Engineer: Which surface does this nanobody cover on its target, the osmoprotectant transporter activator from Noviherbaspirillum sp. UKPF54?

The target sequence is: MTMPATASNAVDAARALLKQIQENFPVFRENKPLAIGIDKQLLAQMPDVNKKTLRIALGLHTGSSRYLKSMEKAVSRFNLDGTPAGDVDDTHRTHAAETLRARFKKAAEQKKAQQEALKAERQHAEKLRQLAEKFSPRH

The starting nanobody is: QVQLVESGGGLVQAGGSLRLSCAASGIFLGTAGVAWYRQDPGKQRALVARIYTSGSTTYDDSVKGRFTISRDNAKNTVHLQMNSLKPEDTAVYYCNALDKILYEDYWGQGTQVTVSS

Computed backbone of the complex, before any changes:
């Protein structure tokens, strides 16, 4: 039994594998909607690839904003060789759109929270400066 | 392998309530899109409610205000609270999970809900 990789090591291996897949297969480079069962097609051409590493690599790819934008507007799925592999379900397009919307909303909330924290720090620093002036009398 | 198991169905009088549960193994529902569908006698499956990984929900118009979908990530379950049940809600209810990595759908076996007048 191989030791399980740490999250960082597993992700690093998956990023390297994904780069290799993108170099070899235009459907990945072009972020085309992938066929159901694309993992089996990849394993047929790359039989020595670790299945766990491949699953993480595919998750990095299909979870990316580029892929989600492609899936949101998608009509057809594509096999590893670029041939059509059926249609994209409306629910899959909607799911991609909701994921993108949630990411944008979360990013906007984080930016707003950061700006409020900076404002609070400036207000706190000003109050401390005023207190320091108050307790430095006799001059 | 992925398994989805529905529970909580049964016979209830109109106006009553039921709470359906979908328990999963082999997939974490917190990172999946999860939906409830129902199949009315003699009809195709129809969407009832959906919960996205973001927590956003959508409902069929016929159940809005009466049904609530929710997720419990600690128990790896999704629920459908069904209130103010009508005879028209009689159907087999199915849990569906969408794997966001491969965009593959998984289905449970269904649970019968019967609403008597």
């Amino acid at each position: 039994m191989t030791m399980p990789a740490t999250a960082s090591n597993a992700v690093d291996a998956a990023r390297a594998l994904l780069k290799q897949i993108q170099e070899n297969f235009p459907v990945f480079r072009e972020n085309k909607p992938l066929a159901i069962g694309i993992d089996k097609q990849l394993l047929a051409q790359m039989p020595d690839v670790n299945k766990k590493t491949l699953r993480i690599a595919l998750g990095l790819h299909t979870g990316s904003s580029r892929y989600l934008k492609s899936m949101e507007k998608a009509v057809s799925r594509f096999n590893l060789d670029g041939t059509p592999a059926g249609d994209v379900d409306d629910t899959h397009r909607t799911h991609a759109a909701e994921t993108l919307r949630a990411r944008f909303k979360k990013a906007a909330e984080q930016k707003k929270a950061q700006q409020e924290a900076l404002k609070a720090e400036r207000q706190h620093a000003e109050k401390l400066r005023q207190l320091a002036e108050k307790f430095s009398p006799r001059h | 392998q992925v398994q989805l198991v529905e529970s909580g169905g049964g016979l209830v009088q109109a106006g009553g309530s039921l709470r359906l549960s979908c328990a999963a193994s082999g997939i974490f529902l917190g990172t999946a899109g999860v939906a409830w569908y129902r199949q009315d006698p003699g009809k195709q499956r129809a969407l009832v409610a959906r919960i996205y990984t973001s927590g956003s929900t959508t409902y069929d118009d016929s159940v809005k205000g009466r049904f609530t979908i929710s997720r419990d990530n600690a128990k790896n379950t999704v629920h459908l609270q069904m209130n103010s049940l009508k005879p028209e809600d009689t159907a087999v209810y199915y849990c569906n999970a969408l794997d966001k990595i491969l965009y593959e759908d998984y289905w449970g076996q269904g649970t019968q809900v019967t609403v008597s007048s």

Analyst: It covers a mostly helical patch of mixed charged and nonpolar residues, from around I36 and D39, across R55 to T62, to the helix carrying H92, H95 and E98. Numbering is sequential along each chain, with no antibody scheme, and edits always refer to the binder. Structures and outcomes alike come from a model's calculations, with nothing measured in an assay.

Engineer: The first round is Y52L+L102F+Y103P. What do those positions touch?

Analyst: Y52 in CDR2 rests on target T94, H95 and E98. In CDR3, L102 meets target D39, and Y103 meets M71 and H92. Predicted binding is far weaker, with no reliable pose. Losing both aromatic rings may strip away packing, and proline also constrains the backbone.

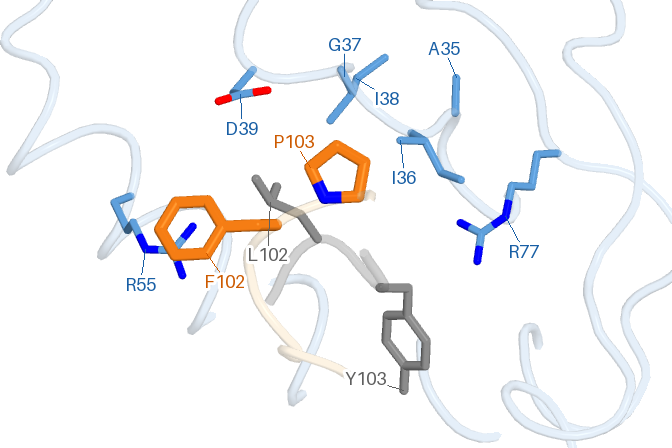
Y103P and L102F overlaid on the earlier pose near target I36, D39 and R77, with old side chains gray, new ones orange and target residues blue. Throughout, dashed lines are the polar contacts of just the one model drawn; a bond that most other predictions lack is treated as absent in the text.

Engineer: What about I101L+L102W+D105L?

Analyst: I101 packs against target R55, L58 and G59, and its backbone hydrogen-bonds to T62. L102 touches target D39, while D105 hydrogen-bonds to H92 and sits near the like-charged D89. The calculation disfavors this variant and cannot place it confidently. Leucine cannot replace the aspartate's hydrogen bond, and tryptophan may be too bulky.

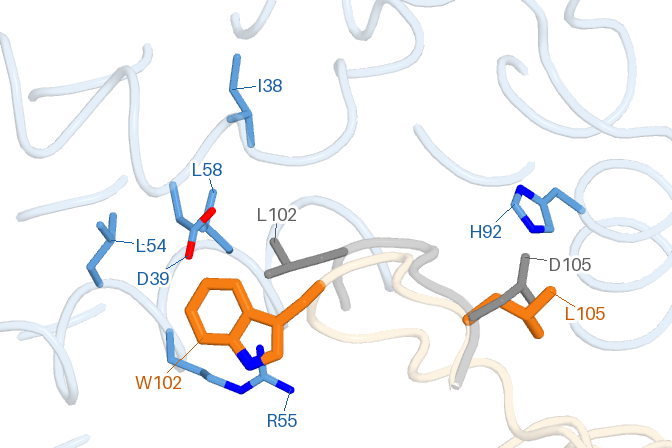
D105L and L102W overlaid on the earlier pose beside target D39, L58 and H92.

Engineer: And S56G+D99N?

Analyst: S56 grazes target E98 and R101, and D99 forms a salt bridge with target R55. The variant is predicted to bind much more weakly, and its placement is uncertain. Asparagine keeps the size but drops the charge, so the salt bridge is a likely casualty, though glycine could also loosen CDR2.

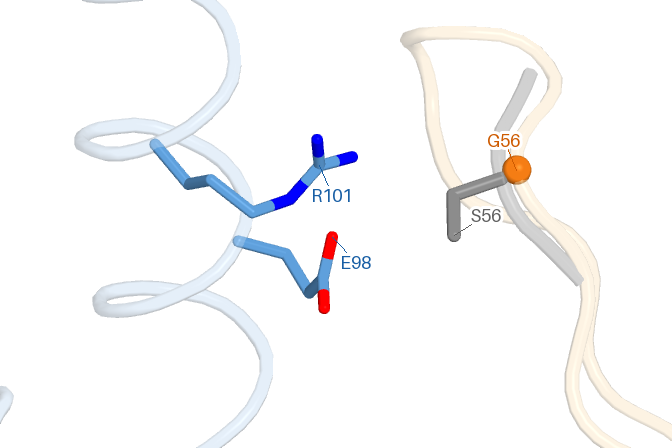
S56G overlaid on the earlier pose near target E98 and R101.

Engineer: How does D99P+Y103F fare?

Analyst: It alters the partner of target R55 and the ring against M71 and H92. Predicted binding is weaker, without a trustworthy pose. Proline cannot pair with arginine and may bend CDR3, so this says little about the tyrosine hydroxyl.

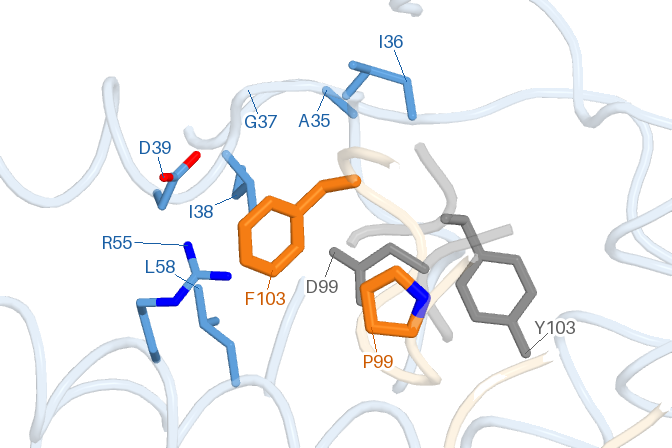
Y103F and D99P near target I36, D39 and R55.

Engineer: What happens with T31D+I101V?

Analyst: T31 in CDR1 has no steady target contact, and I101 lies against target R55, L58 and G59. The calculation strongly favors the pair, which becomes the parent sequence. V101 keeps that packing and the backbone bond to T62, while D31 finds no steady partner. Valine may sit more easily against the helix, but the contacts don't explain the gain or show which edit supplies it.

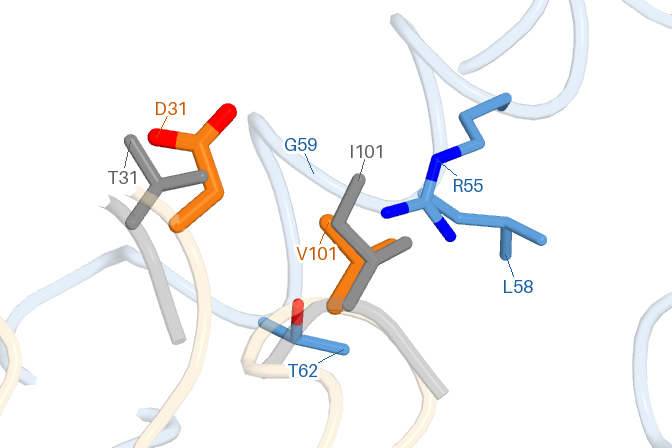
I101V and T31D, with target R55, L58, G59 and T62.

Engineer: From there, G33L+V101I?

Analyst: G33 brushes target H95, and V101 occupies the R55 to T62 patch. This is predicted to bind more weakly than the parent sequence. L33 packs on target H95 and binder E104 gains a salt bridge to K40, but I101 lacks the bond to T62. Binder Y52 and S54 also lose target E98, and binder L98 loses H92. The added bulk may shift the whole nanobody.

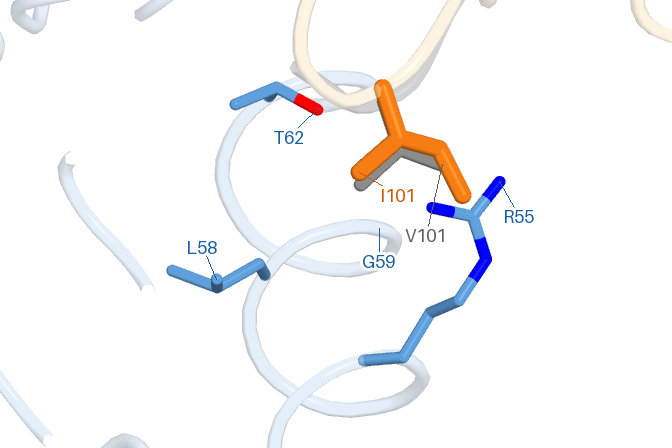
V101I against target R55, L58, G59 and T62.

Engineer: What of R50Y+L102Y?

Analyst: R50 hydrogen-bonds to target H95, and L102 rests on target D39. The pair is heavily disfavored by the calculation, which settles on no convincing arrangement. Tyrosine may miss the arginine's polar contact at 50, or crowd the target at 102.

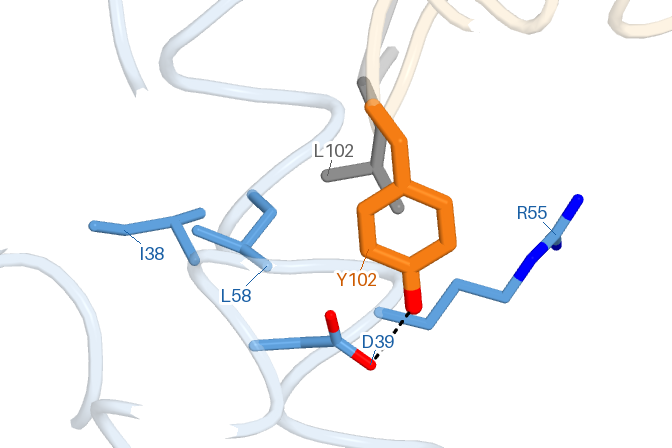
L102Y near target I38, D39, R55 and L58.

Engineer: And V101W+Y103S?

Analyst: V101 sits against target G59 and its neighbors. Y103 packs on target M71 and H92, with a backbone hydrogen bond to R77 in this parent sequence. Predicted binding is much weaker, and the pose is unresolved. Tryptophan probably overfills one site while serine leaves the other empty.

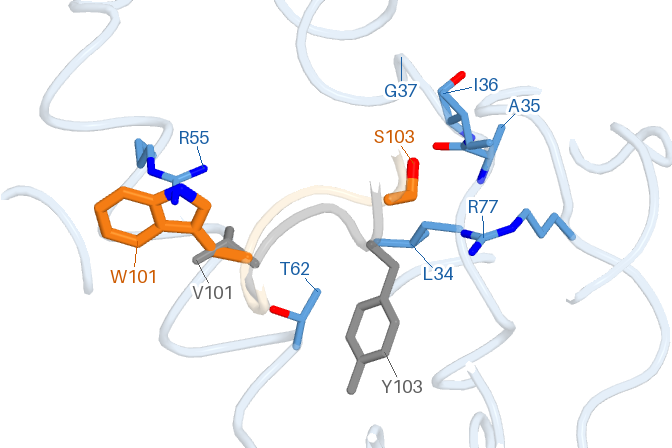
V101W and Y103S overlaid on the earlier pose near target I36, R55, T62 and R77.

Engineer: How about G33Q+T53L+E104M?

Analyst: G33 and T53 lightly touch target H95 and T99, respectively. E104 packs on target I36 and hydrogen-bonds to the G37 backbone, close to the like-charged D39. The variant is predicted to bind far more weakly, with no dependable pose. Crowding at 33 or 53 could outweigh any relief from removing the charge.

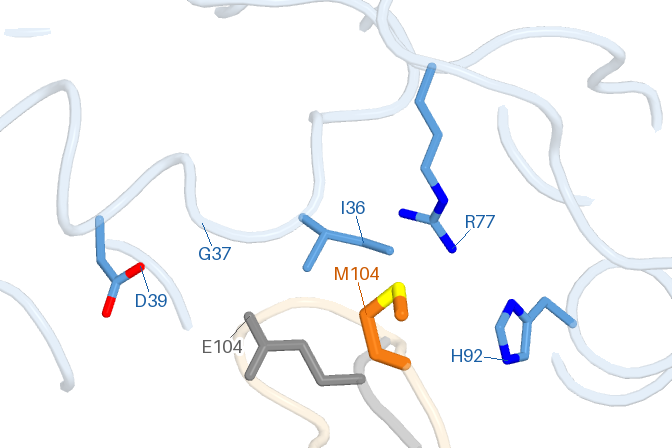
E104M near target I36, G37 and D39.

Engineer: What does G33Y+V101L+Y103N do?

Analyst: It changes the glycine by target H95, the valine by G59 and the ring on M71 and H92. The calculation disfavors it sharply and yields no credible complex. A ring at 33 may not fit, and asparagine offers little nonpolar surface at 103.

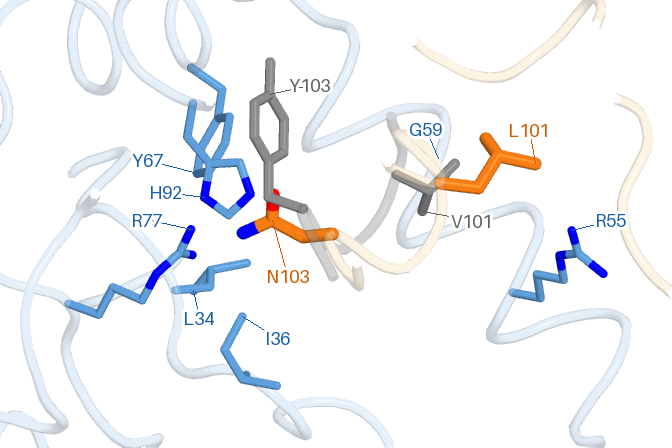
Y103N and V101L among target I36, R55, G59 and H92.

Engineer: And Y52S+V101L+Y103L?

Analyst: Y52 covers target T94, H95 and E98, V101 meets L58 and G59, and Y103 meets M71 and H92. Predicted binding is far weaker, and the docking is uncertain. Both rings go, as in the first round, suggesting that flat aromatic faces suit these sites.

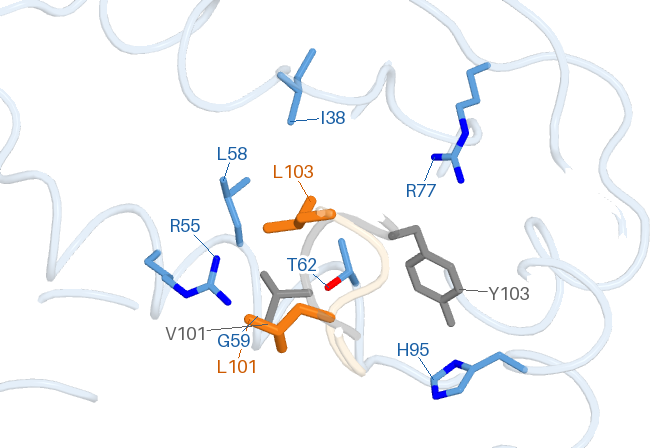
Y103L and V101L near target R55, L58, T62 and H95.

Engineer: What comes of L98S+L102I+D105I?

Analyst: Binder L98 packs on target H92 and H95, L102 touches D39, and D105 hydrogen-bonds to H92. This is predicted to bind much more weakly, with no firm placement. Target H92 plausibly loses nonpolar packing and a polar partner together.

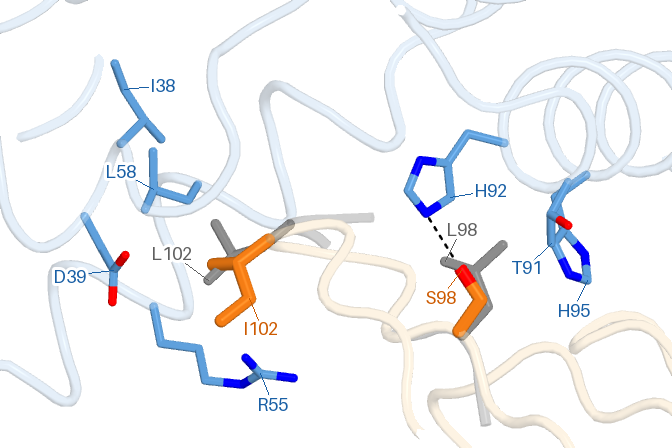
L102I and L98S near target D39, L58, H92 and H95.

Engineer: And Y103R+E104V?

Analyst: Y103 rests on target M71 and H92, and E104 contacts I36 and G37. The calculation strongly disfavors the combination and leaves its pose in doubt. A flexible, charged arginine probably substitutes poorly for a packed ring, although the valine may contribute.

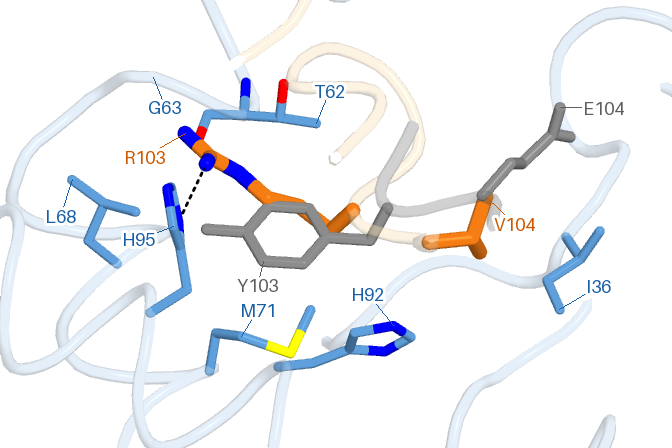
Y103R and E104V near target I36, M71, H92 and H95.

Engineer: What about Y52F+K100S+E104K?

Analyst: Y52 lies on target T94, H95 and E98, K100 now only grazes T62, and E104 touches I36 and G37 near D39. Predicted binding is much stronger, and this becomes the parent sequence. F52 keeps the packing, suggesting the hydroxyl is dispensable. S100 brushes target T62 and H95, and binder Y103 gains packing on H95. K104 gives up the I36 and G37 contacts and sits near the like-charged target K40. Removing repulsion with D39 or making room at 100 might help, but no edit can be credited alone.

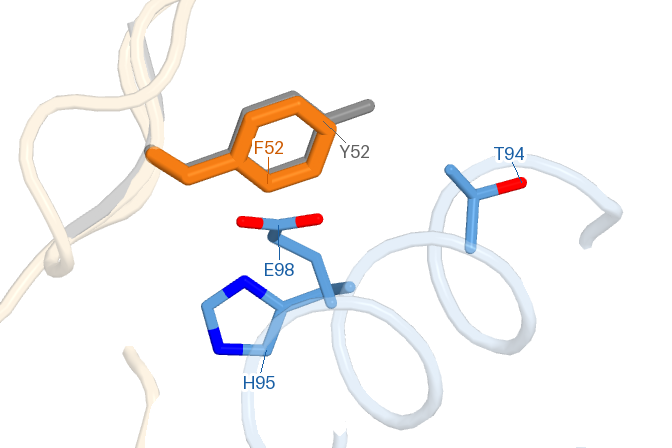
Y52F against target T94, H95 and E98.

Engineer: And G33A+V101I+D105N?

Analyst: G33 skims target H95, V101 packs from R55 to G59, and D105 hydrogen-bonds to H92. The variant is disfavored by the calculation. A33 and I101 keep their predecessors' contacts, and binder D31 gains a salt bridge to target R55, but N105 only grazes H92. That lost hydrogen bond may matter, as may the extra bulk at 33 and 101.

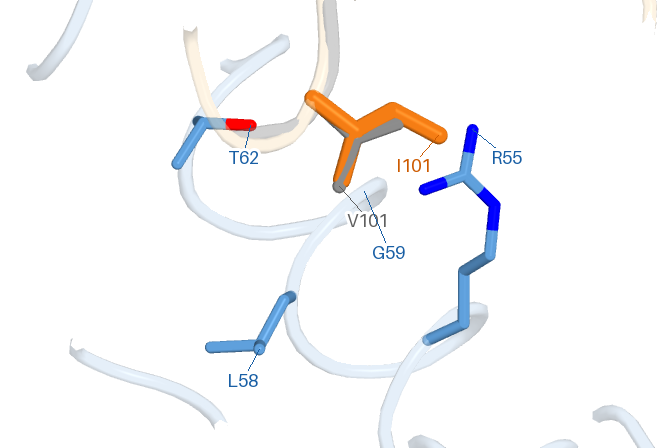
V101I beside target R55, L58, G59 and T62.

Engineer: Which design comes out best overall?

Analyst: The one carrying T31D+Y52F+K100S+I101V+E104K. It has a confidently modelled interface and is predicted to bind far more tightly than the start.

Its sequence is: QVQLVESGGGLVQAGGSLRLSCAASGIFLGDAGVAWYRQDPGKQRALVARIFTSGSTTYDDSVKGRFTISRDNAKNTVHLQMNSLKPEDTAVYYCNALDSVLYKDYWGQGTQVTVSS

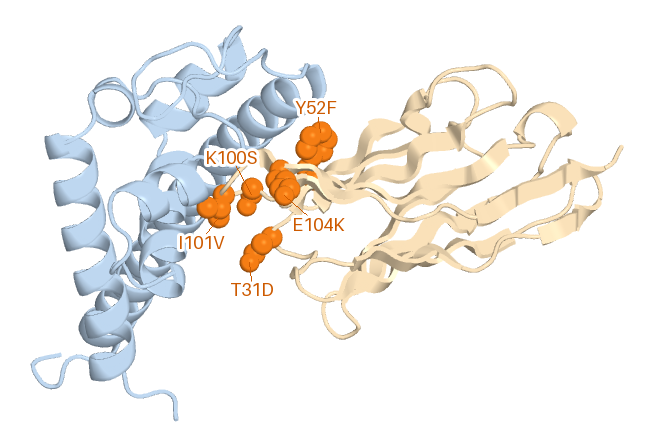
The final complex, with the target pale blue, the binder pale orange and side chains differing from the start as orange spheres.

Engineer: So what does this target want from a binder?

Analyst: Edits always come in groups here, so each preference is an inference. In CDR3, the predictions favor nonpolar L98 against target H92 and H95, acidic D99 opposite R55, and compact V101 against R55, L58 and G59, its backbone bonded to T62. They also favor L102 on target D39 and L58, aromatic Y103 on M71, H92 and H95, and D105 hydrogen-bonded to H92.

In CDR2, they favor a ring at 52 over target T94, H95 and E98. Polar residues surround it: binder R50 bonds to the target T91 backbone, S54 to E98, and S56 to E98 and R101.

Positions 31, 100 and 104 accept changes of charge. The predictions argue against enlarging binder G33, adding bulk at 101 or 102, removing the rings at 52 and 103, or giving up the aspartates at 99 and 105.